Changing a minibinder against a Streptomyces anti-sigma factor antagonist

The surface covered by this 70-residue minibinder lay mainly on two helical stretches of its target, an anti-sigma factor antagonist from Streptomyces. One mixed hydrophobic side chains with a run of arginines, and the other carried leucines beside a small alanine and glycine. All structures and binding outcomes here were computed, and none was measured in the lab.

Target sequence: MTSLFHLCTACPHTHVSRDVRDGLTVVRIRGEVDIATAPEIQARLDEATRPTVPRVLIDLTDVDFMDCSGLRLLVRAERRVRERSGELRLLFHQPAIHKLLRAGGLAARFRTAAPPLERSP

Starting binder: MERYLDYLDREMRIQIAAGNAREAKRLHKAIIRVFEENPDDPIVQYRFDRISEMAVRFVDRNGLEGEDDD

Predicted structure:
């Protein structure tokens, strides 16, 4: 009944939205990240990381679930950005996502978005 | 490539059975590198997911996820 995913586009099953703000591409992912949703999410991340010198923020704050297919998607996006000399940051607050990244040995691999009140790295 | 992926899968299972979290993390880095070099290969994608799940569950179950961050 209640769907978290119909708010961002006209598509009722949208798991990914993209918005560009001041040269920053924000890719917002909502709901579940798993083998069933990974292909669409990958396509949207590939689009976001295709430009030269991409500046991408992956907003995971509305993700309800993420497994190792999500790690794969993040590694892919990070590599694509690095290959193009861009910048990739993750935004999330869920303990489960933090735990997944740490358990996968990937926490240091990804830069997190700083709130406006924190110092720039 | 398939033989190396089989090795990573088997070695991960062995190291988990032996309780060696550092080795499991090292093997996870190895599959990440294979994936980065072959990002569109569906066999590599599947093996990444499978091997990573073993490593993550092992580390998570044993409370070891923060060990290398310090």
């Amino acid at each position: 009944m209640t769907s978290l995913f119909h708010l961002c586009t006209a598509c009722p099953h949208t798991h990914v939205s993209r918005d560009v703000r001041d040269g920053l591409t924000v890719v917002r992912i909502r709901g579940e990240v798993d083998i069933a949703t990974a292909p669409e999410i990958q396509a949207r991340l590939d689009e976001a990381t295709r430009p030269t010198v991409p500046r991408v923020l992956i907003d995971l704050t509305d993700v309800d679930f993420m497994d190792c297919s999500g790690l794969r998607l993040l590694v892919r996006a990070e590599r694509r950005v690095r290959e193009r000399s861009g910048e990739l940051r993750l935004l999330f607050h869920q303990p489960a996502i933090h735990k997944l990244l740490r358990a996968g040995g990937l926490a240091a691999r990804f830069r997190t978005a700083a709130p406006p009140l924190e110092r720039s790295p | 490539m398939e033989r190396y992926l089989d090795y990573l899968d088997r070695e991960m299972r062995i190291q988990i059975a032996a309780g060696n979290a550092r080795e499991a993390k090292r093997l996870h880095k190895a599959i990440i590198r294979v994936f980065e070099e072959n990002p569109d290969d569906p066999i590599v994608q599947y093996r990444f997911d499978r091997i990573s799940e073993m490593a993550v569950r092992f580390v998570d179950r044993n409370g070891l996820e923060g060990e290398d961050d310090d």

The binder's second helix and the following loop faced the target's R72, V75, R76, R79 and L106, among others. Its third helix ran from target R72 past C68 to L100 and A103, and ended in an acidic tail. Every change below is in the binder, and each mutant was compared with the baseline, meaning the best design up to that point.

1. For D60L, the model expected binding to rise. In the third helix, the aspartate had only grazed target K99, whereas leucine packed against both K99 and A103. Binder L64 also settled onto target R102 and A103. A nonpolar side chain probably suited the alanine and the hydrocarbon stem of the lysine better than a short acid did. This mutant became the baseline.

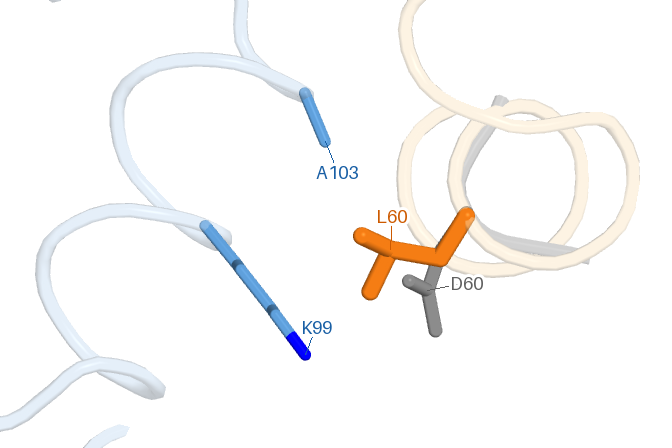
D60L beside target K99 and A103, with the old side chain gray, the new one orange and target residues blue. Throughout, dashed lines are the polar contacts of just the one model drawn; the text counts only contacts that most of the models share.

2. D49Y was a large predicted loss for binding. This third-helix aspartate had rested on target S69 and formed a salt bridge with R72. Tyrosine reached target I35 and C68 instead, while binder L64 came off R102 and A103. The new packing apparently could not replace the charge pair, and D49 stayed.

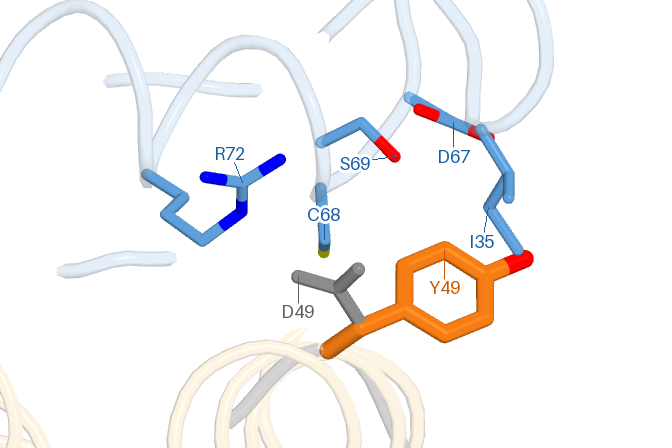
D49Y with target I35, C68, S69 and R72.

3. With D40K and E53H made together, binding would probably be badly compromised. D40, in the loop between the second and third helices, had paired with target R76, but lysine found no steady partner. Position 53 in the third helix only brushed target C68 either way. Binder F48, D49 and V56 also lost their respective contacts with target L71, S69 and L100. A positive charge beside arginine was the likelier culprit, though the pair was not separated. Neither change was kept.

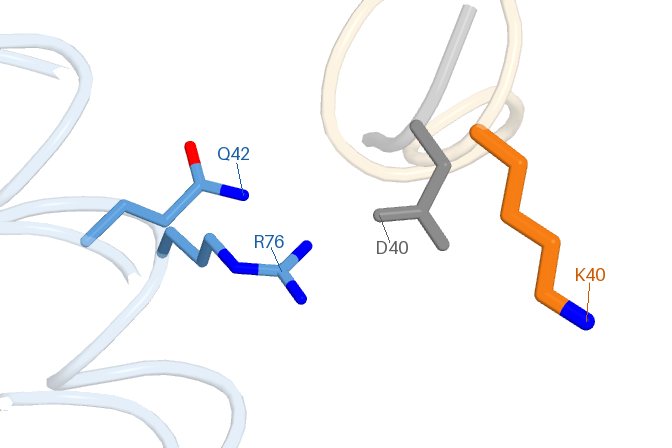
D40K with target Q42 and R76.

4. Once S52F was made, the binder was predicted to grip the target far more loosely than the baseline did. The small third-helix serine had sat against target C68. Phenylalanine reached target L71, G104 and L106, but binder F48 lost L71, V56 lost L100 and L64 lost R102. The ring probably took up room its neighbors needed to sit closely, so serine remained.

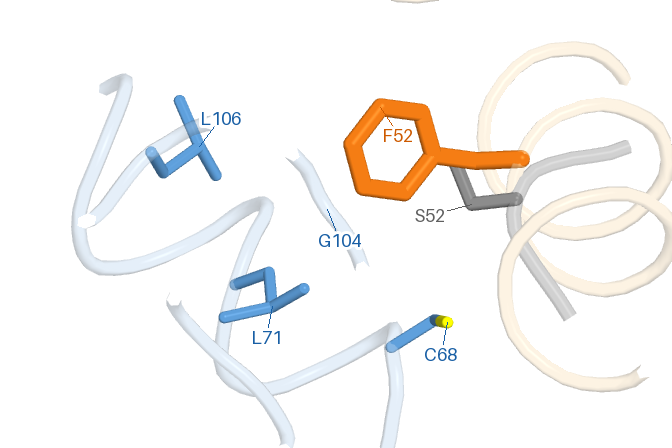
S52F among target C68, L71, G104 and L106.

5. The D40Y mutant's affinity was estimated to be much lower than the baseline's. Tyrosine in the loop lay against target R76 but could not form the salt bridge. Binder I32 gained packing on target V75 and Q45 a hydrogen bond to R72, yet the contacts with L71, S69 and L100 disappeared, as in mutant 3. This suggested that the aspartate helped seat the third helix as well, and it was retained.

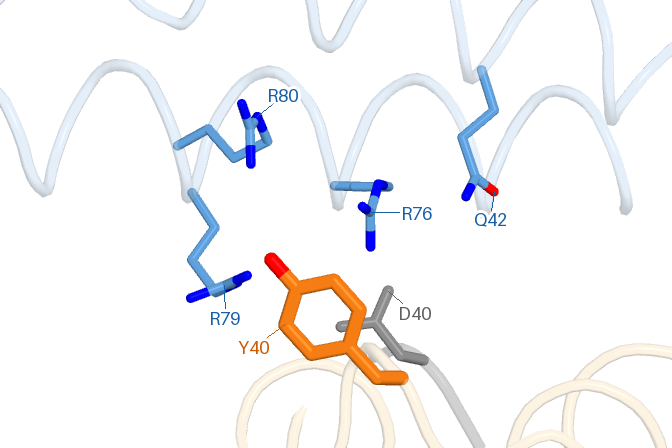
D40Y with target Q42, R76, R79 and R80.

6. Applied together, F35M and L64F disfavored binding in the model. F35, in the second helix, had spanned target R72, V75 and R76, and methionine kept only R72 and V75. In the tail, position 64 touched target R102 and A103 with either side chain. Losing the broad ring at 35 was a plausible cause, but L64F could have contributed. Both changes were dropped.

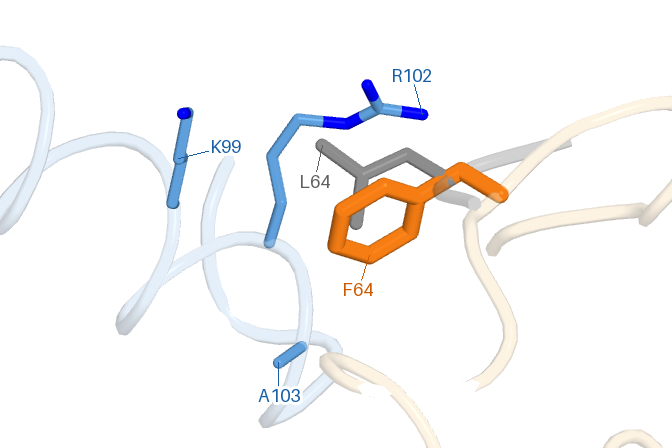
L64F near target K99, R102 and A103.

7. For F35A with D49N, the model expected binding to fall sharply. Alanine made none of the ring's contacts with target R72, V75 and R76. Asparagine lost S69 and the R72 salt bridge, and merely skimmed target K99, as the whole binder adopted a different pose. Both changes removed a partner of R72, so the blame could not be divided. The baseline stood.

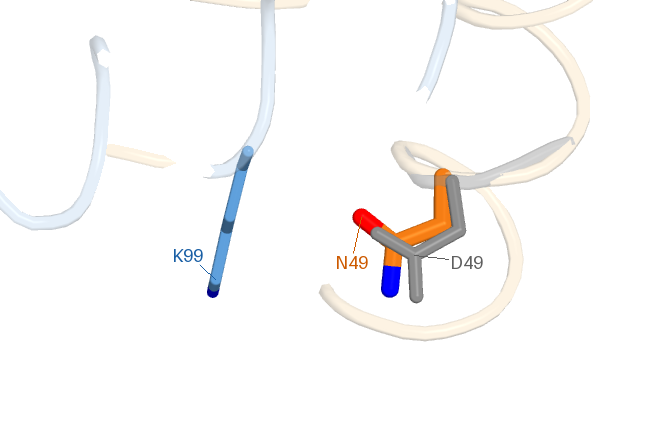
D49N near target K99, with the old binder laid onto the new pose.

8. F48H was a major loss for predicted binding. The third-helix phenylalanine had packed against target L71 and R72, while histidine held only R72. The smaller, more polar ring was presumably a poor partner for leucine. Since this change came alone, it made a good case for F48, which stayed.

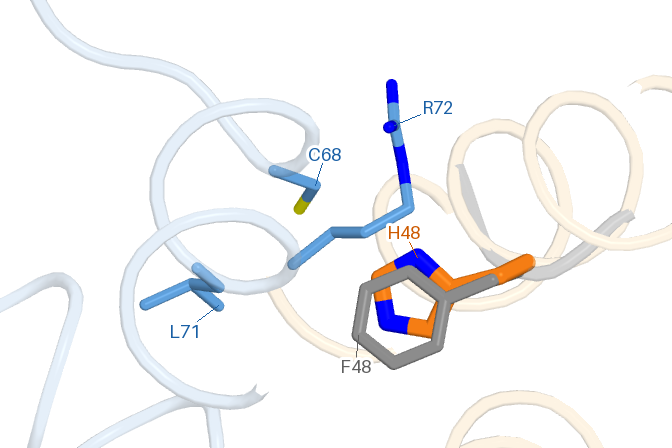
F48H with target C68, L71 and R72.

9. If F35E were made, binding would probably be severely weakened. An acid among arginines might look attractive, but glutamate only leaned on target R72, without a salt bridge. It gave up V75 and R76, and binder F48 slipped off target L71. This spot seemed to need a broad nonpolar face against the valine and the arginine stems, so F35 was kept.

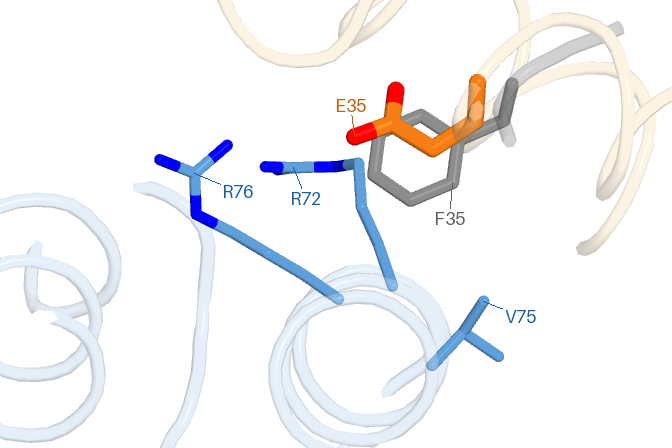
F35E with target R72, V75 and R76.

10. With E67V and D70N in place, the binder was expected to hold the target more tightly than the baseline did. Neither tail acid had made a steady contact. Valine now packed on target A103, while N70 remained free. The added nonpolar contact may have helped, as may the reduced charge on the tail, but neither change was tested alone. Both entered the baseline.

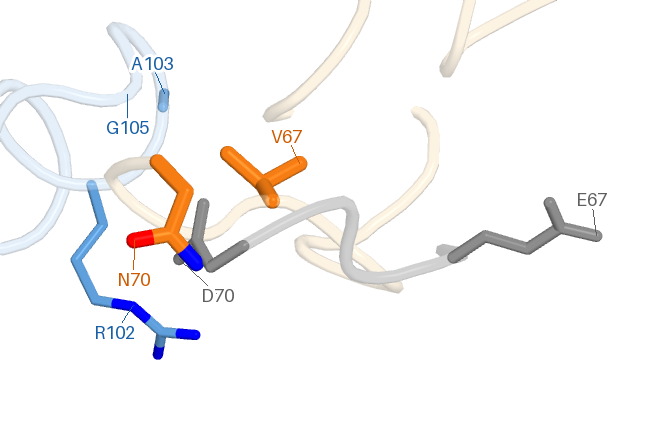
E67V and D70N with target R102, A103 and G105, the old binder laid onto the new pose.

11. The S52M mutant's affinity was estimated to be lower than the baseline's. Methionine kept the serine's contact with target C68 and added G104. Meanwhile, binder H28 in the second helix switched its hydrogen bond from the backbone of target G104 to that of A103. As with phenylalanine, extra bulk seemed to displace neighboring contacts, and serine again stayed.

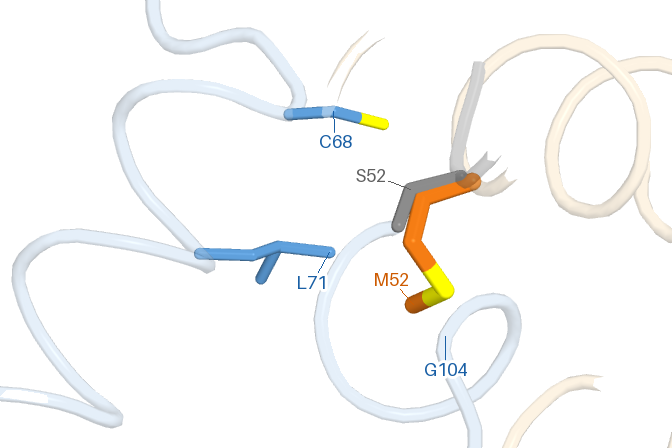
S52M with target C68, L71 and G104.

12. Applied to the baseline, V56F strongly disfavored predicted binding. The third-helix valine had fitted among target C68, L100 and A103. Phenylalanine traded C68 for K99, and binder L60 and L64 both lost A103. The ring was probably too large to let the end of the helix lie close, and it was not adopted.

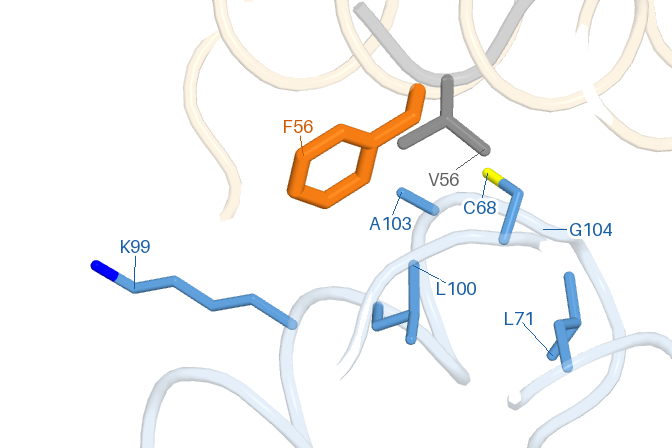
V56F among target C68, K99, L100 and A103.

13. For Q45E with V67Y, the model expected binding to fall. In the third helix, glutamate kept the glutamine's packing on target R72 and added a salt bridge. In the tail, tyrosine lost the valine's contact with target A103. That loss may have outweighed the new charge pair, or R72 may have been served well enough by binder D49. The pairing left this open, and neither change was carried forward.

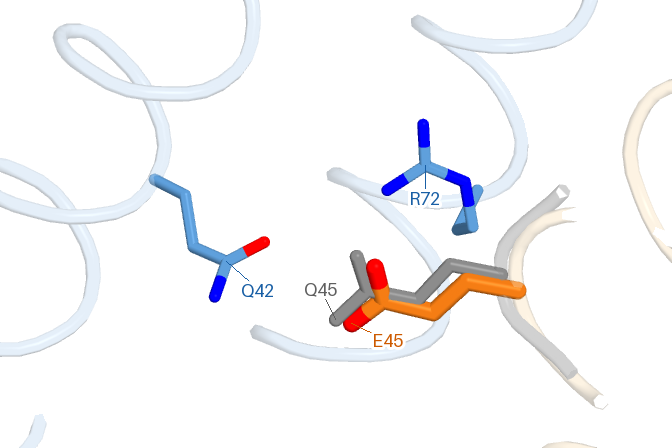
Q45E with target Q42 and R72.

14. D40N was a computed loss for binding. The loop's salt bridge to target R76 became a hydrogen bond, and binder D49 lost its packing on target R72. Asparagine is nearly the same shape as aspartate, so this was the cleanest sign that the charge itself mattered. Keeping a polar link may explain why it cost less than tyrosine. D40 remained.

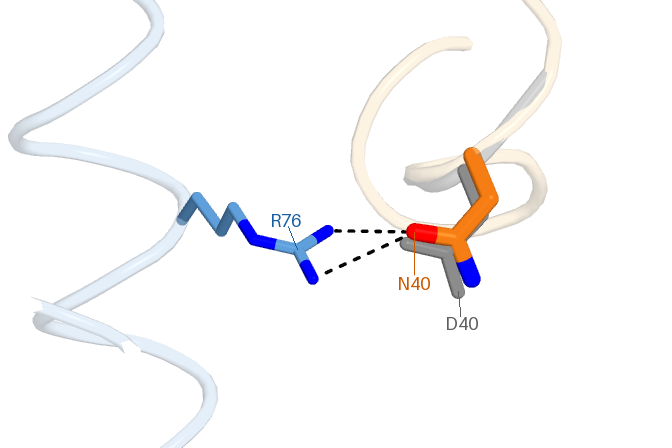
D40N beside target R76.

15. If E36M were made, binding would probably suffer. This second-helix glutamate had formed salt bridges with target R82 and R109, despite lying near the like-charged E78. Methionine preserved the packing on target V75 and R79 and the backbone hydrogen bond to R79, and binder L60 picked up K99. The lost bridges were evidently worth more than relief from the repulsion, so E36 stayed.

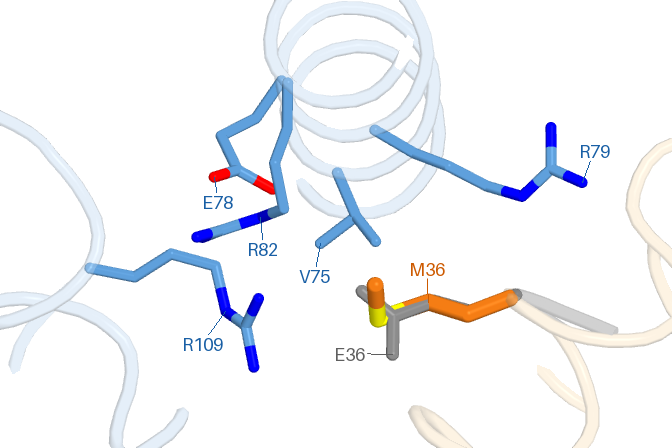
E36M with target V75, E78, R79, R82 and R109.

16. Once F48E and S52V were made, the predicted grip was far looser than the baseline's. The original third-helix residues had covered target L71, R72 and C68, but the model could not place this mutant reliably, so no new contacts could be read. A charge facing L71 would be expected to hurt, given the histidine result, although valine's share was unknown. Both were discarded.

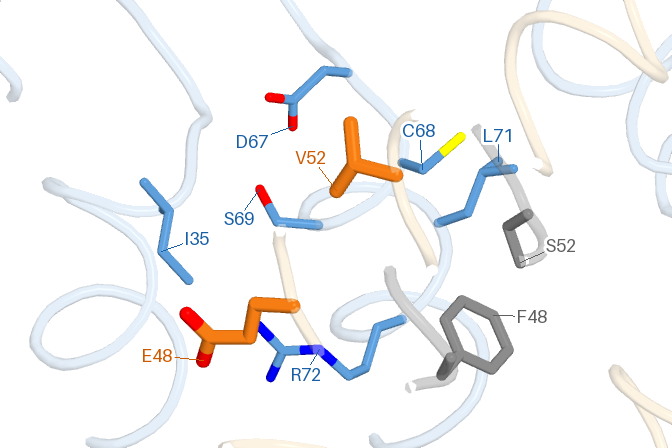
F48E and S52V with target C68, L71 and R72, the mutant laid onto the earlier design's pose.

17. The affinity of the I32V and V67T mutant was estimated to be below the baseline's. In the second helix, V32 kept the isoleucine's contact with target L106 and added V75. In the tail, T67 left target A103 and barely reached R102. Binder K29 and L60 gained contacts with target G105 and K99, respectively. As in mutant 13, the decline accompanied the loss of V67, but the other change could not be cleared. Neither was kept.

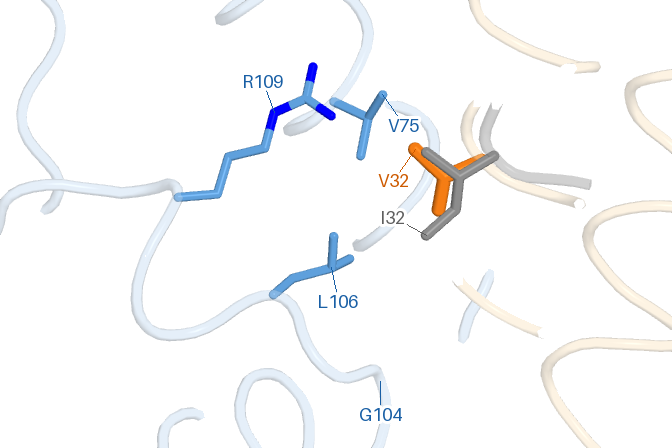
I32V with target V75, G104, L106 and R109.

18. Applied to the baseline, D69Q was essentially binding-neutral in the model. This tail position had no steady contact with the target as either aspartate or glutamine. Removing a tail charge therefore did not automatically help, and the baseline was left as it was.

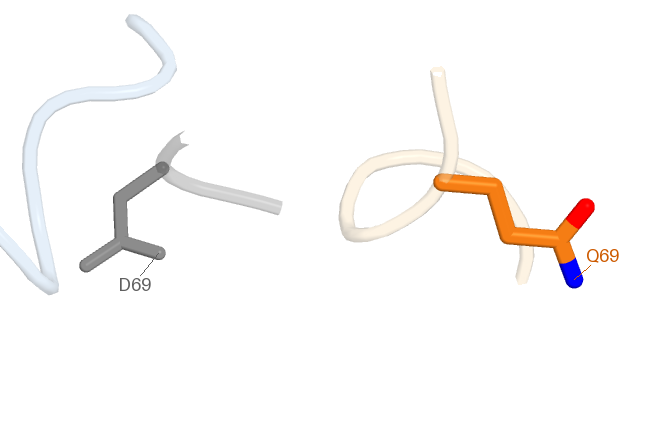
D69Q, with the old binder laid onto the new pose and no target residue close enough to be drawn.

19. For A55Y, the model expected binding to rise. The third-helix alanine had made no steady contact, and tyrosine only just touched target A103, while binder L64 lost its packing on R102 and A103. These contacts did not explain the gain. The mutant became the baseline.

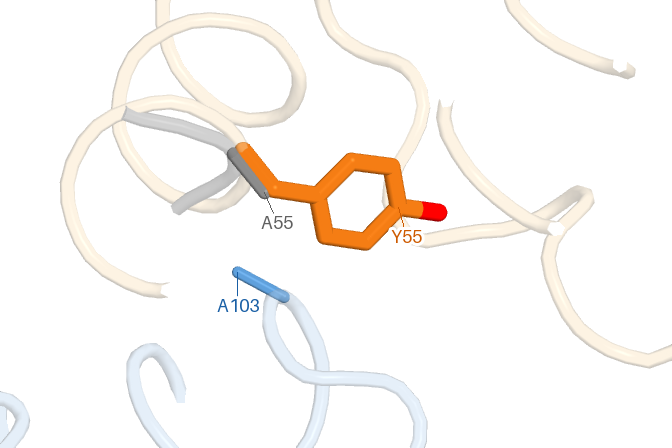
A55Y near target A103.

The best design overall was mutant 19, carrying A55Y, D60L, E67V and D70N. It was predicted to bind far better than the starting binder, with a confidently modelled interface. Its tail had rearranged: binder E65 lay on target R102 and D68 on G105, and V67 no longer made a steady contact.

Final binder: MERYLDYLDREMRIQIAAGNAREAKRLHKAIIRVFEENPDDPIVQYRFDRISEMYVRFVLRNGLEGVDDN

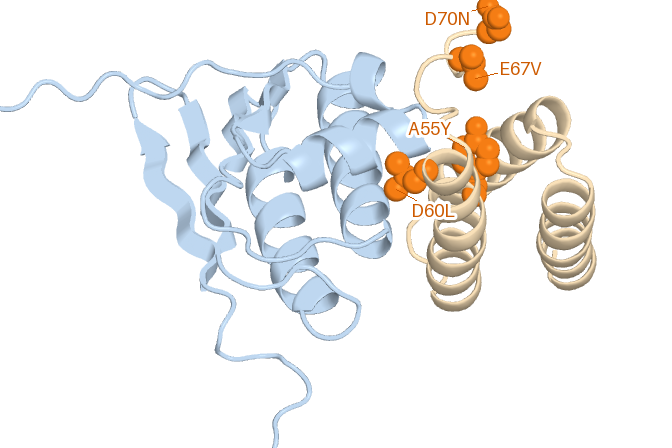
The final complex, with the target pale blue, the binder pale orange and the side chains that differ from the start shown as orange spheres.

For this target, the predictions favored aromatic packing supported by well-placed acids. Phenylalanine suited binder position 35, over target V75 and the neighboring arginines, and position 48, against L71 and R72. Acids were preferred at binder 36 for target R82 and R109, at 40 for R76, and at 49 for R72. Binder 52 and 56 did best as compact serine and valine beside target C68, and leucine at 60 suited the edge near A103. Binder I32 on target L106 and H28 at the G104 backbone persisted, though neither was tested alone. Tyrosine at 55 and the V67/N70 pair were also favored, for less certain reasons.

The predictions argued against neutralizing the bridging acids, putting polar residues in place of the two phenylalanines, and adding bulk at 52 or 56. New contacts were a poor bargain when they displaced established ones.